# Mutating a minibinder against an HCP-like protein

The binder covers a mostly helical surface of an HCP-like protein from Rhizophagus irregularis, where tyrosines and aliphatic side chains lie among charged residues.

Target sequence: MYTADLGHNKAQYNLALMYKDGEGVEKDYNKTFEFSKRSAEGKYYRGVLQLGICYYEGIGTSVNKQKGYELIQEAKILEKRRTK

Starting binder, 93 residues: MSLKKISLKTSEDALELFKFLRKELSRSEAPLPYLEIAQMEDKFRRGELSLSEVTVKNIEKIIRKAGKENNVSEKDVEKIIEKMKKYAAEKSQ

In silico complex, binder last:
Amino acid sequence: MYTADLGHNKAQYNLALMYKDGEGVEKDYNKTFEFSKRSAEGKYYRGVLQLGICYYEGIGTSVNKQKGYELIQEAKILEKRRTK
Amino acid sequence: MSLKKISLKTSEDALELFKFLRKELSRSEAPLPYLEIAQMEDKFRRGELSLSEVTVKNIEKIIRKAGKENNVSEKDVEKIIEKMKKYAAEKSQ
């Protein structure tokens, strides 16, 4: 069930942002990508968005604009399901 | 006379605005139009948009449209637009 561990997936998303911006930790784009990926695997829409941004911009991974685009569109669909 | 004086003066100013917006949109709790702004930036970098087409008014329209489509409160939409206008005004001198 995609909402069973929502708090865990949101926490992984928050960790991704902390490493992206260096909030209380040194910036680490590899960890940004890893935590974005973990959050996205749980289908938390903001985690899917961050993973897409990582691919679109090359954060902790090689640039892949097509995959980035697809993930960002998926995040919009997941968000609309949440706010319906 | 135009009331719009927050046109960006250089390509660097426009790119800094895009960077600012991508950061704000990626961190927003509301579903705002990251991809639409990133694609606009890509077109600008490719020379498919002129500096005169990268305006606060044009970007505001994109953000407001996305807010309506995704039922984002007007308060949240106005907050992002205010941040953009303040940032752009500081850059335009």

All structures and binding effects here are computed, not measured. Mutations are always in the binder, and each mutant is built on and compared with the reference, the best design so far.

## Pro31 to Leu, Leu35 to Val, Asp42 to Trp, Asn70 to Leu

Q: Do these mutations weaken or strengthen the binder's grip?

A: They are predicted to weaken it, and no reliable pose emerges. In helix 2, Val35 shortens a side chain that lay against target Tyr56, Tyr69, Ile72 and Gln73, while Trp42 cannot keep aspartate's salt bridge to target Lys65. No single mutation can be blamed.

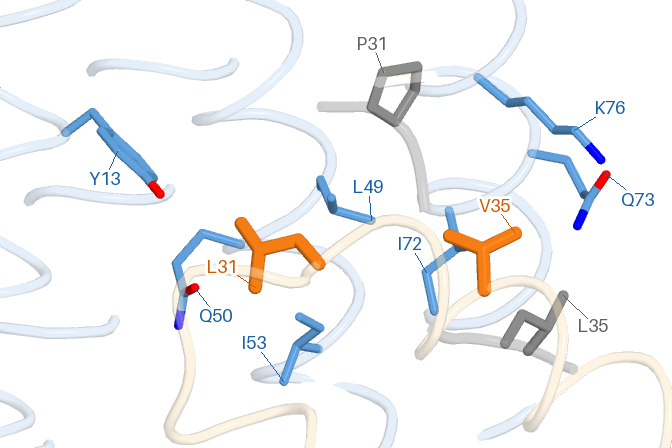
Leu35 to Val and Pro31 to Leu near target Leu49, Ile53 and Ile72, with old side chains gray, new ones orange and target residues blue. In every panel, a dashed line is a polar contact in that particular model; some don't hold up in repeat predictions, and the text doesn't count them.

## Ser26 to Gln, Arg27 to Lys, Ser28 to Pro, Leu35 to Phe

Q: Were the binder to carry these, how would it fare?

A: Likely far worse than the reference, with its placement uncertain. Positions 26 to 28 made backbone hydrogen bonds to target Gln50 and Arg46. Proline may distort that stretch, and Phe35 may crowd the leucine's site.

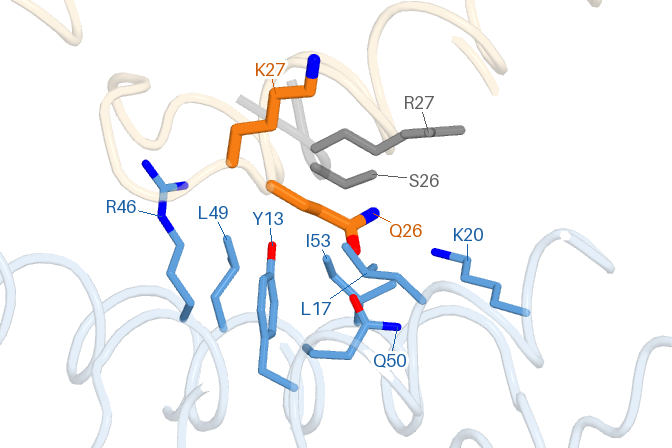
Ser26 to Gln and Arg27 to Lys near target Tyr13, Arg46 and Gln50.

## Arg22 to Tyr, Leu35 to Ile, Glu36 to Lys, Ala38 to Val

Q: With these mutations, is binding tightened or loosened?

A: Loosened, by the look of the prediction, which settles on no pose. Arg22 and Glu36 formed salt bridges with target Glu57 and Lys76. Tyrosine removes one charge and lysine reverses the other, plausibly costing both pairings.

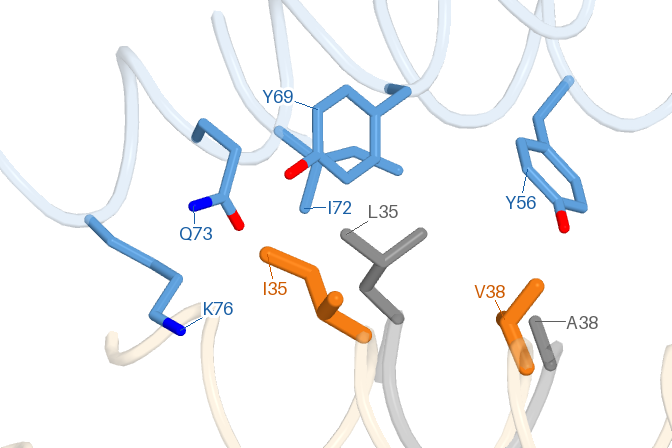
Leu35 to Ile and Ala38 to Val, laid onto the reference pose near target Tyr56, Tyr69 and Ile72.

## Glu29 to Asp, Leu35 to Arg, Asp42 to Asn

Q: Is this mutant a gain, a loss or neutral?

A: A large predicted loss, without a dependable pose. Arg35 would bring charge into a hydrophobic patch, and Asn42 lacks the charge that paired with target Lys65. Either could contribute.

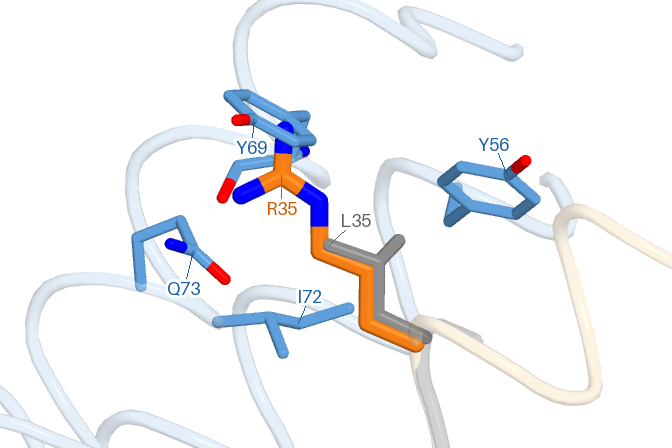
Leu35 to Arg, laid onto the reference pose beside target Tyr56, Tyr69, Ile72 and Gln73.

## Tyr34 to Asn

Q: Does Tyr34 to Asn weaken or strengthen the grip?

A: It is predicted to weaken it greatly, leaving the binder's position unresolved. This helix 2 tyrosine rested on target Ile53 and Ile72 and hydrogen-bonded to Glu57. Small, polar asparagine probably cannot cover those isoleucines.

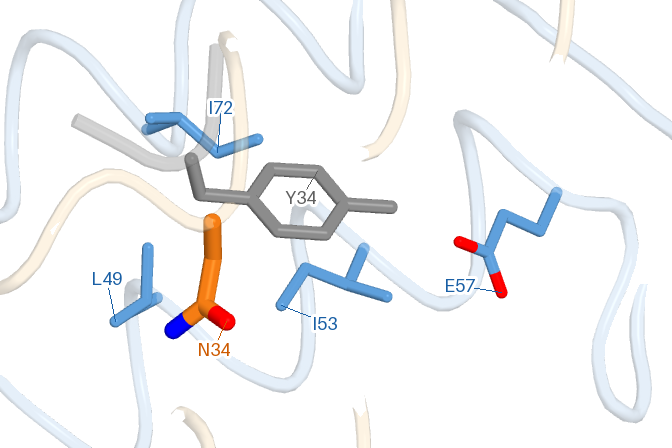
Tyr34 to Asn beside target Ile53, Glu57 and Ile72.

## Arg27 to Lys, Glu29 to Arg, Leu35 to Ala

Q: How would a binder carrying these three fare?

A: Likely worse than the reference, with no trustworthy pose. Alanine gives up most of Leu35's hydrophobic bulk, though altering Arg27, which paired with target Asp21, or reversing the charge at loop position 29 may also matter.

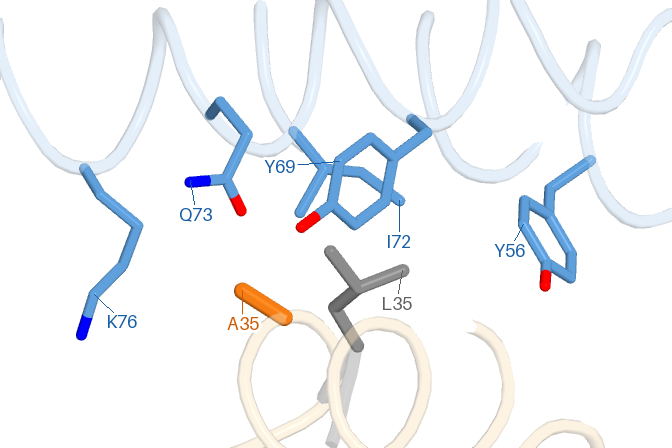
Leu35 to Ala near target Tyr56, Tyr69 and Ile72.

## Lys5 to Glu, Arg22 to Lys, Tyr34 to Trp

Q: Do these mutations tighten or loosen binding?

A: They tighten it greatly in the model, and this mutant becomes the reference. Trp34 keeps target Ile53 and Ile72 and trades tyrosine's hydrogen bond for packing against Tyr56 and Glu57. Lys22 preserves the salt bridge to target Glu57, and position 5 makes no lasting contact.

The larger ring is the likeliest cause, although it is not tested alone. The gain comes despite binder Leu35 losing target Gln73 and binder Glu41 nearing the like-charged target Glu57.

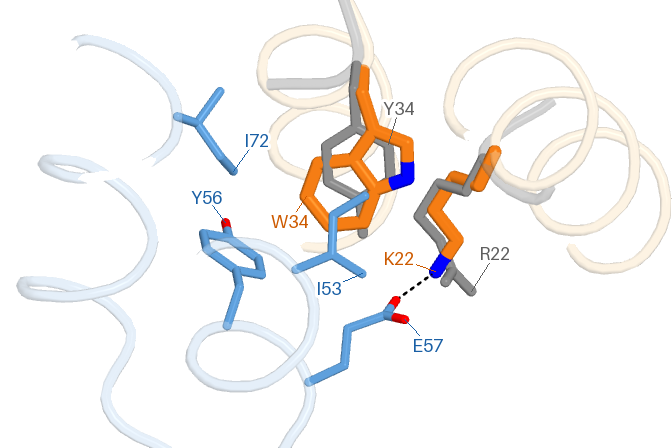
Tyr34 to Trp and Arg22 to Lys with target Ile53, Tyr56, Glu57 and Ile72.

## Asn70 to Gln

Q: Is Asn70 to Gln a gain, a loss or neutral?

A: Neutral, as computed, so the reference stands. In helix 3, Asn70 only grazed target Lys80, whereas the longer glutamine leans on Lys76. Binder Glu29 meanwhile loses a salt bridge to target Arg46, perhaps offsetting this.

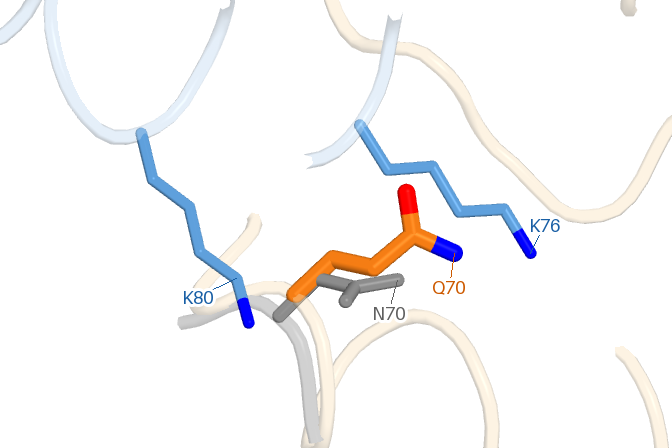
Asn70 to Gln near target Lys76 and Lys80.

## Lys23 to Arg, Ser26 to Val, Glu29 to Tyr

Q: Do these mutations weaken or strengthen the grip?

A: Neither: the predicted grip is essentially unchanged, and they are not kept. Arg23 gains salt bridges to target Asp21 and Glu23, and Tyr29 spreads over target Tyr45, Arg46, Leu49, Ala75 and Glu79. However, position 26 loses its backbone bond to target Gln50, and positions 29 and 36 lose salt bridges to target Arg46 and Lys76. The exchanges seem to cancel.

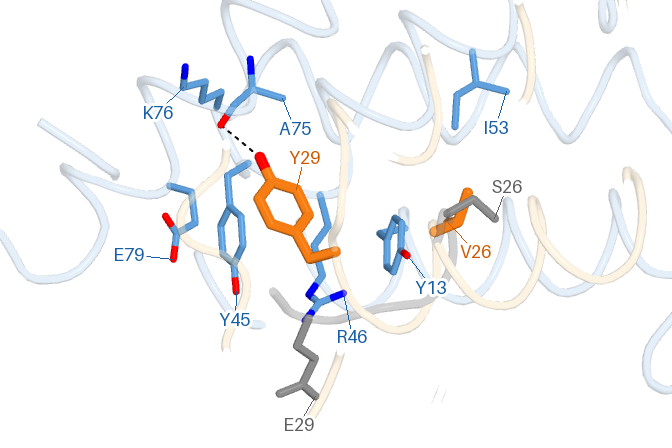
Glu29 to Tyr and Ser26 to Val near target Tyr13, Tyr45, Arg46 and Glu79.

## Lys22 to Arg, Lys23 to Arg, Pro31 to Ala, Trp34 to Tyr

Q: Were the binder to carry these, how would it fare?

A: Likely worse than the reference. Tyr34 regains its hydrogen bond to target Glu57 but loses tryptophan's packing there and on Tyr56. That may outweigh Arg23's new salt bridges and Ala31's backbone bond to target Glu79.

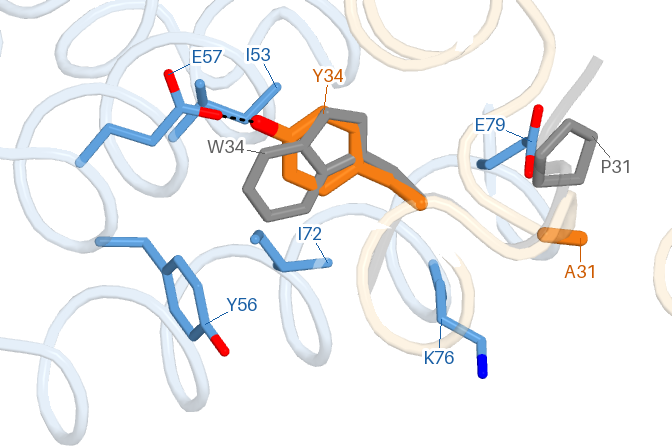
Trp34 to Tyr and Pro31 to Ala near target Ile53, Tyr56, Glu57 and Glu79.

## Pro31 to Ala

Q: With Pro31 to Ala alone, is binding tightened or loosened?

A: Tightened, by the look of the model, making this the new reference. Proline lay against target Glu79, while alanine just brushes Leu49. Neighbouring binder Leu32 now settles onto target Ala75, Lys76 and Glu79, although Ser26 loses its bond to target Gln50. Removing the rigid proline plausibly lets the loop reseat.

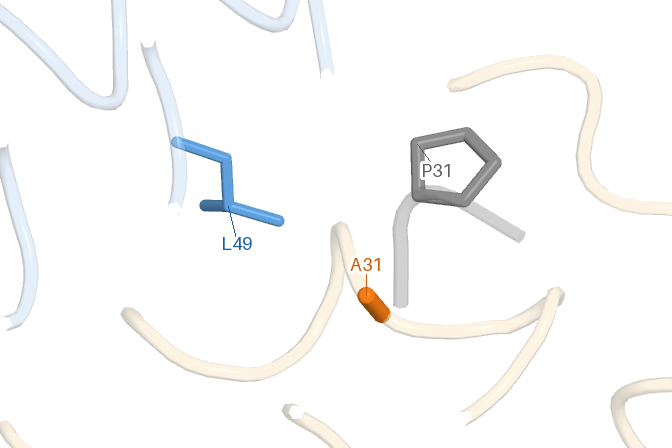
Pro31 to Ala near target Leu49, with the old binder laid onto the new pose.

## Leu32 to Phe, Trp34 to Val, Asn70 to Glu

Q: Is this mutant a gain, a loss or neutral?

A: A large predicted loss, with no convincing pose. Valine probably cannot span the patch that Trp34 covered, though Phe32 and Glu70 also replace residues that touched target Lys76.

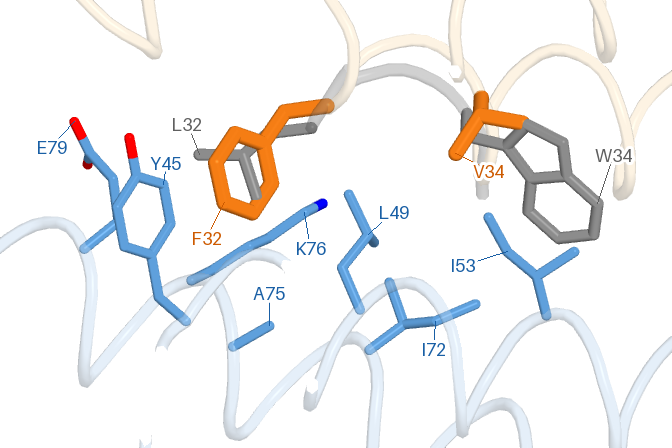
Leu32 to Phe and Trp34 to Val near target Ile53, Ile72, Ala75 and Lys76.

## Glu29 to Ile, Leu32 to Met, Leu35 to Lys, Glu69 to Ile

Q: Do these mutations weaken or strengthen the grip?

A: They weaken it greatly in the prediction. Ile29 trades the salt bridge to target Arg46 for contact with Glu79, and Met32 and Ile69 lose steady contact altogether. Lys35 retains target Tyr69 but not Tyr56 or Ile72, suggesting that charge suits this patch poorly.

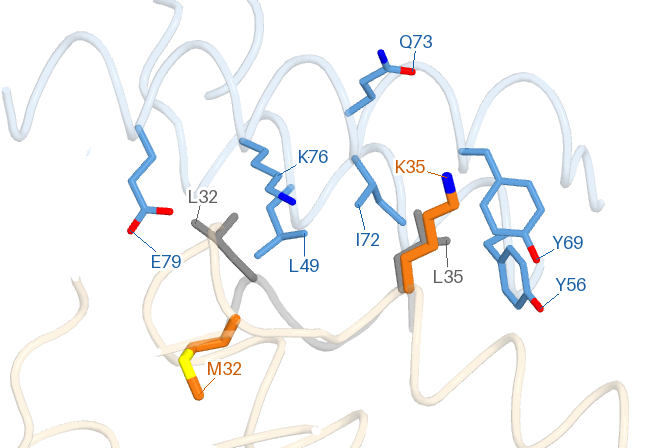
Leu35 to Lys and Leu32 to Met near target Tyr56, Tyr69, Ile72 and Lys76.

## Leu32 to Val

Q: How would a binder carrying Leu32 to Val fare?

A: Likely worse than the reference. Valine keeps target Lys76 but loses Ala75 and Glu79, apparently lacking the reach. Binder Glu69 and Asn70 also let go of target Lys80 and Lys76.

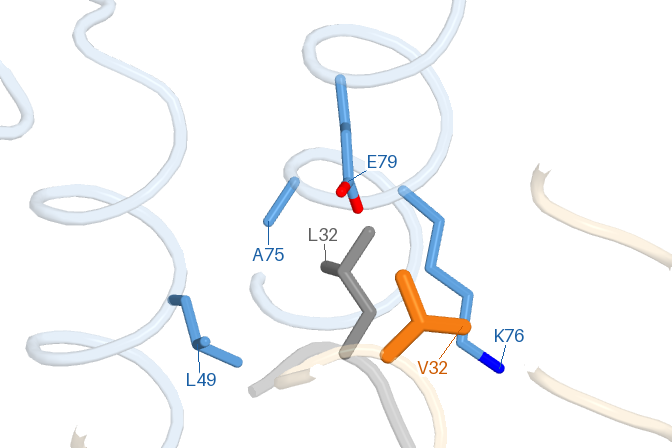
Leu32 to Val near target Ala75, Lys76 and Glu79.

## Lys4 to Ser, Lys23 to Arg, Ser26 to Ala, Ile63 to Leu

Q: With these mutations, is binding tightened or loosened?

A: Tightened, as modelled, and all four enter the reference. The contacts do not explain why. Positions 4 and 63 have no steady target partner, position 23 still skims target Asp21, and position 26 keeps a backbone bond to target Tyr13.

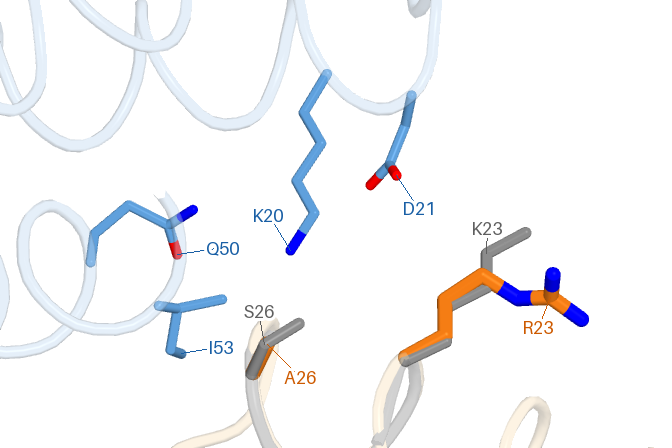
Ser26 to Ala and Lys23 to Arg near target Lys20, Asp21 and Gln50.

## Pro33 to Ala

Q: Is Pro33 to Ala a gain, a loss or neutral?

A: Neutral in the prediction, so proline stays. Neither residue holds a steady target contact from this helix 2 position.

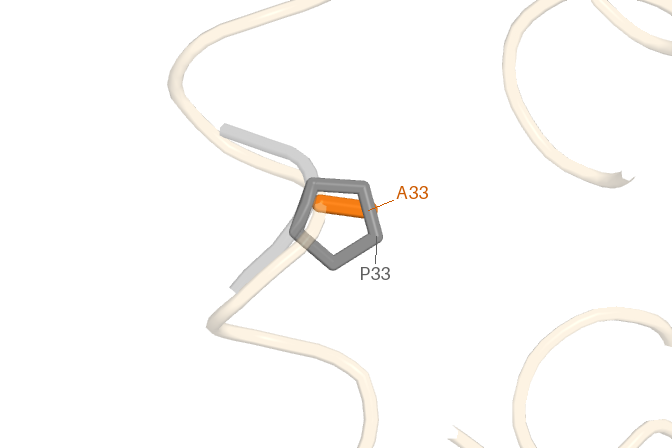
Pro33 to Ala, with no target residue close enough to draw.

## The final design

The best design carries Lys4 to Ser, Lys5 to Glu, Arg22 to Lys, Lys23 to Arg, Ser26 to Ala, Pro31 to Ala, Tyr34 to Trp and Ile63 to Leu. It is predicted to bind far better than the start, with a confidently modelled interface.

Final sequence: MSLSEISLKTSEDALELFKFLKRELARSEAALPWLEIAQMEDKFRRGELSLSEVTVKNIEKILRKAGKENNVSEKDVEKIIEKMKKYAAEKSQ

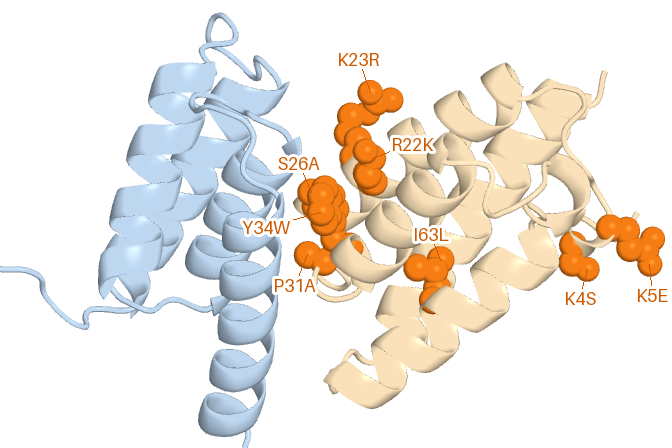
The final complex, target pale blue and binder pale orange, with side chains that differ from the start as orange spheres.

## What this target wants

The predictions favor a large aromatic at binder position 34, apparently tryptophan, over target Ile53, Tyr56, Glu57 and Ile72. They favor leucine at 35, against target Tyr56, Tyr69 and Ile72: every mutant replacing it fares worse, although each carries other changes. In the loop, alanine beats proline at 31, and leucine beats valine at 32, where it reaches target Ala75, Lys76 and Glu79.

Around this core, the favored design pairs binder Lys22 with target Glu57, Arg27 with target Glu23, Glu29 with target Arg46, Glu36 with target Lys76 and Asp42 with target Lys65. None of these positions is tested alone.

The predictions argue against a small side chain at 34, a shorter one at 32 and, less directly, charge at 35. Extra contacts at the edge appear to bring little when they displace existing ones.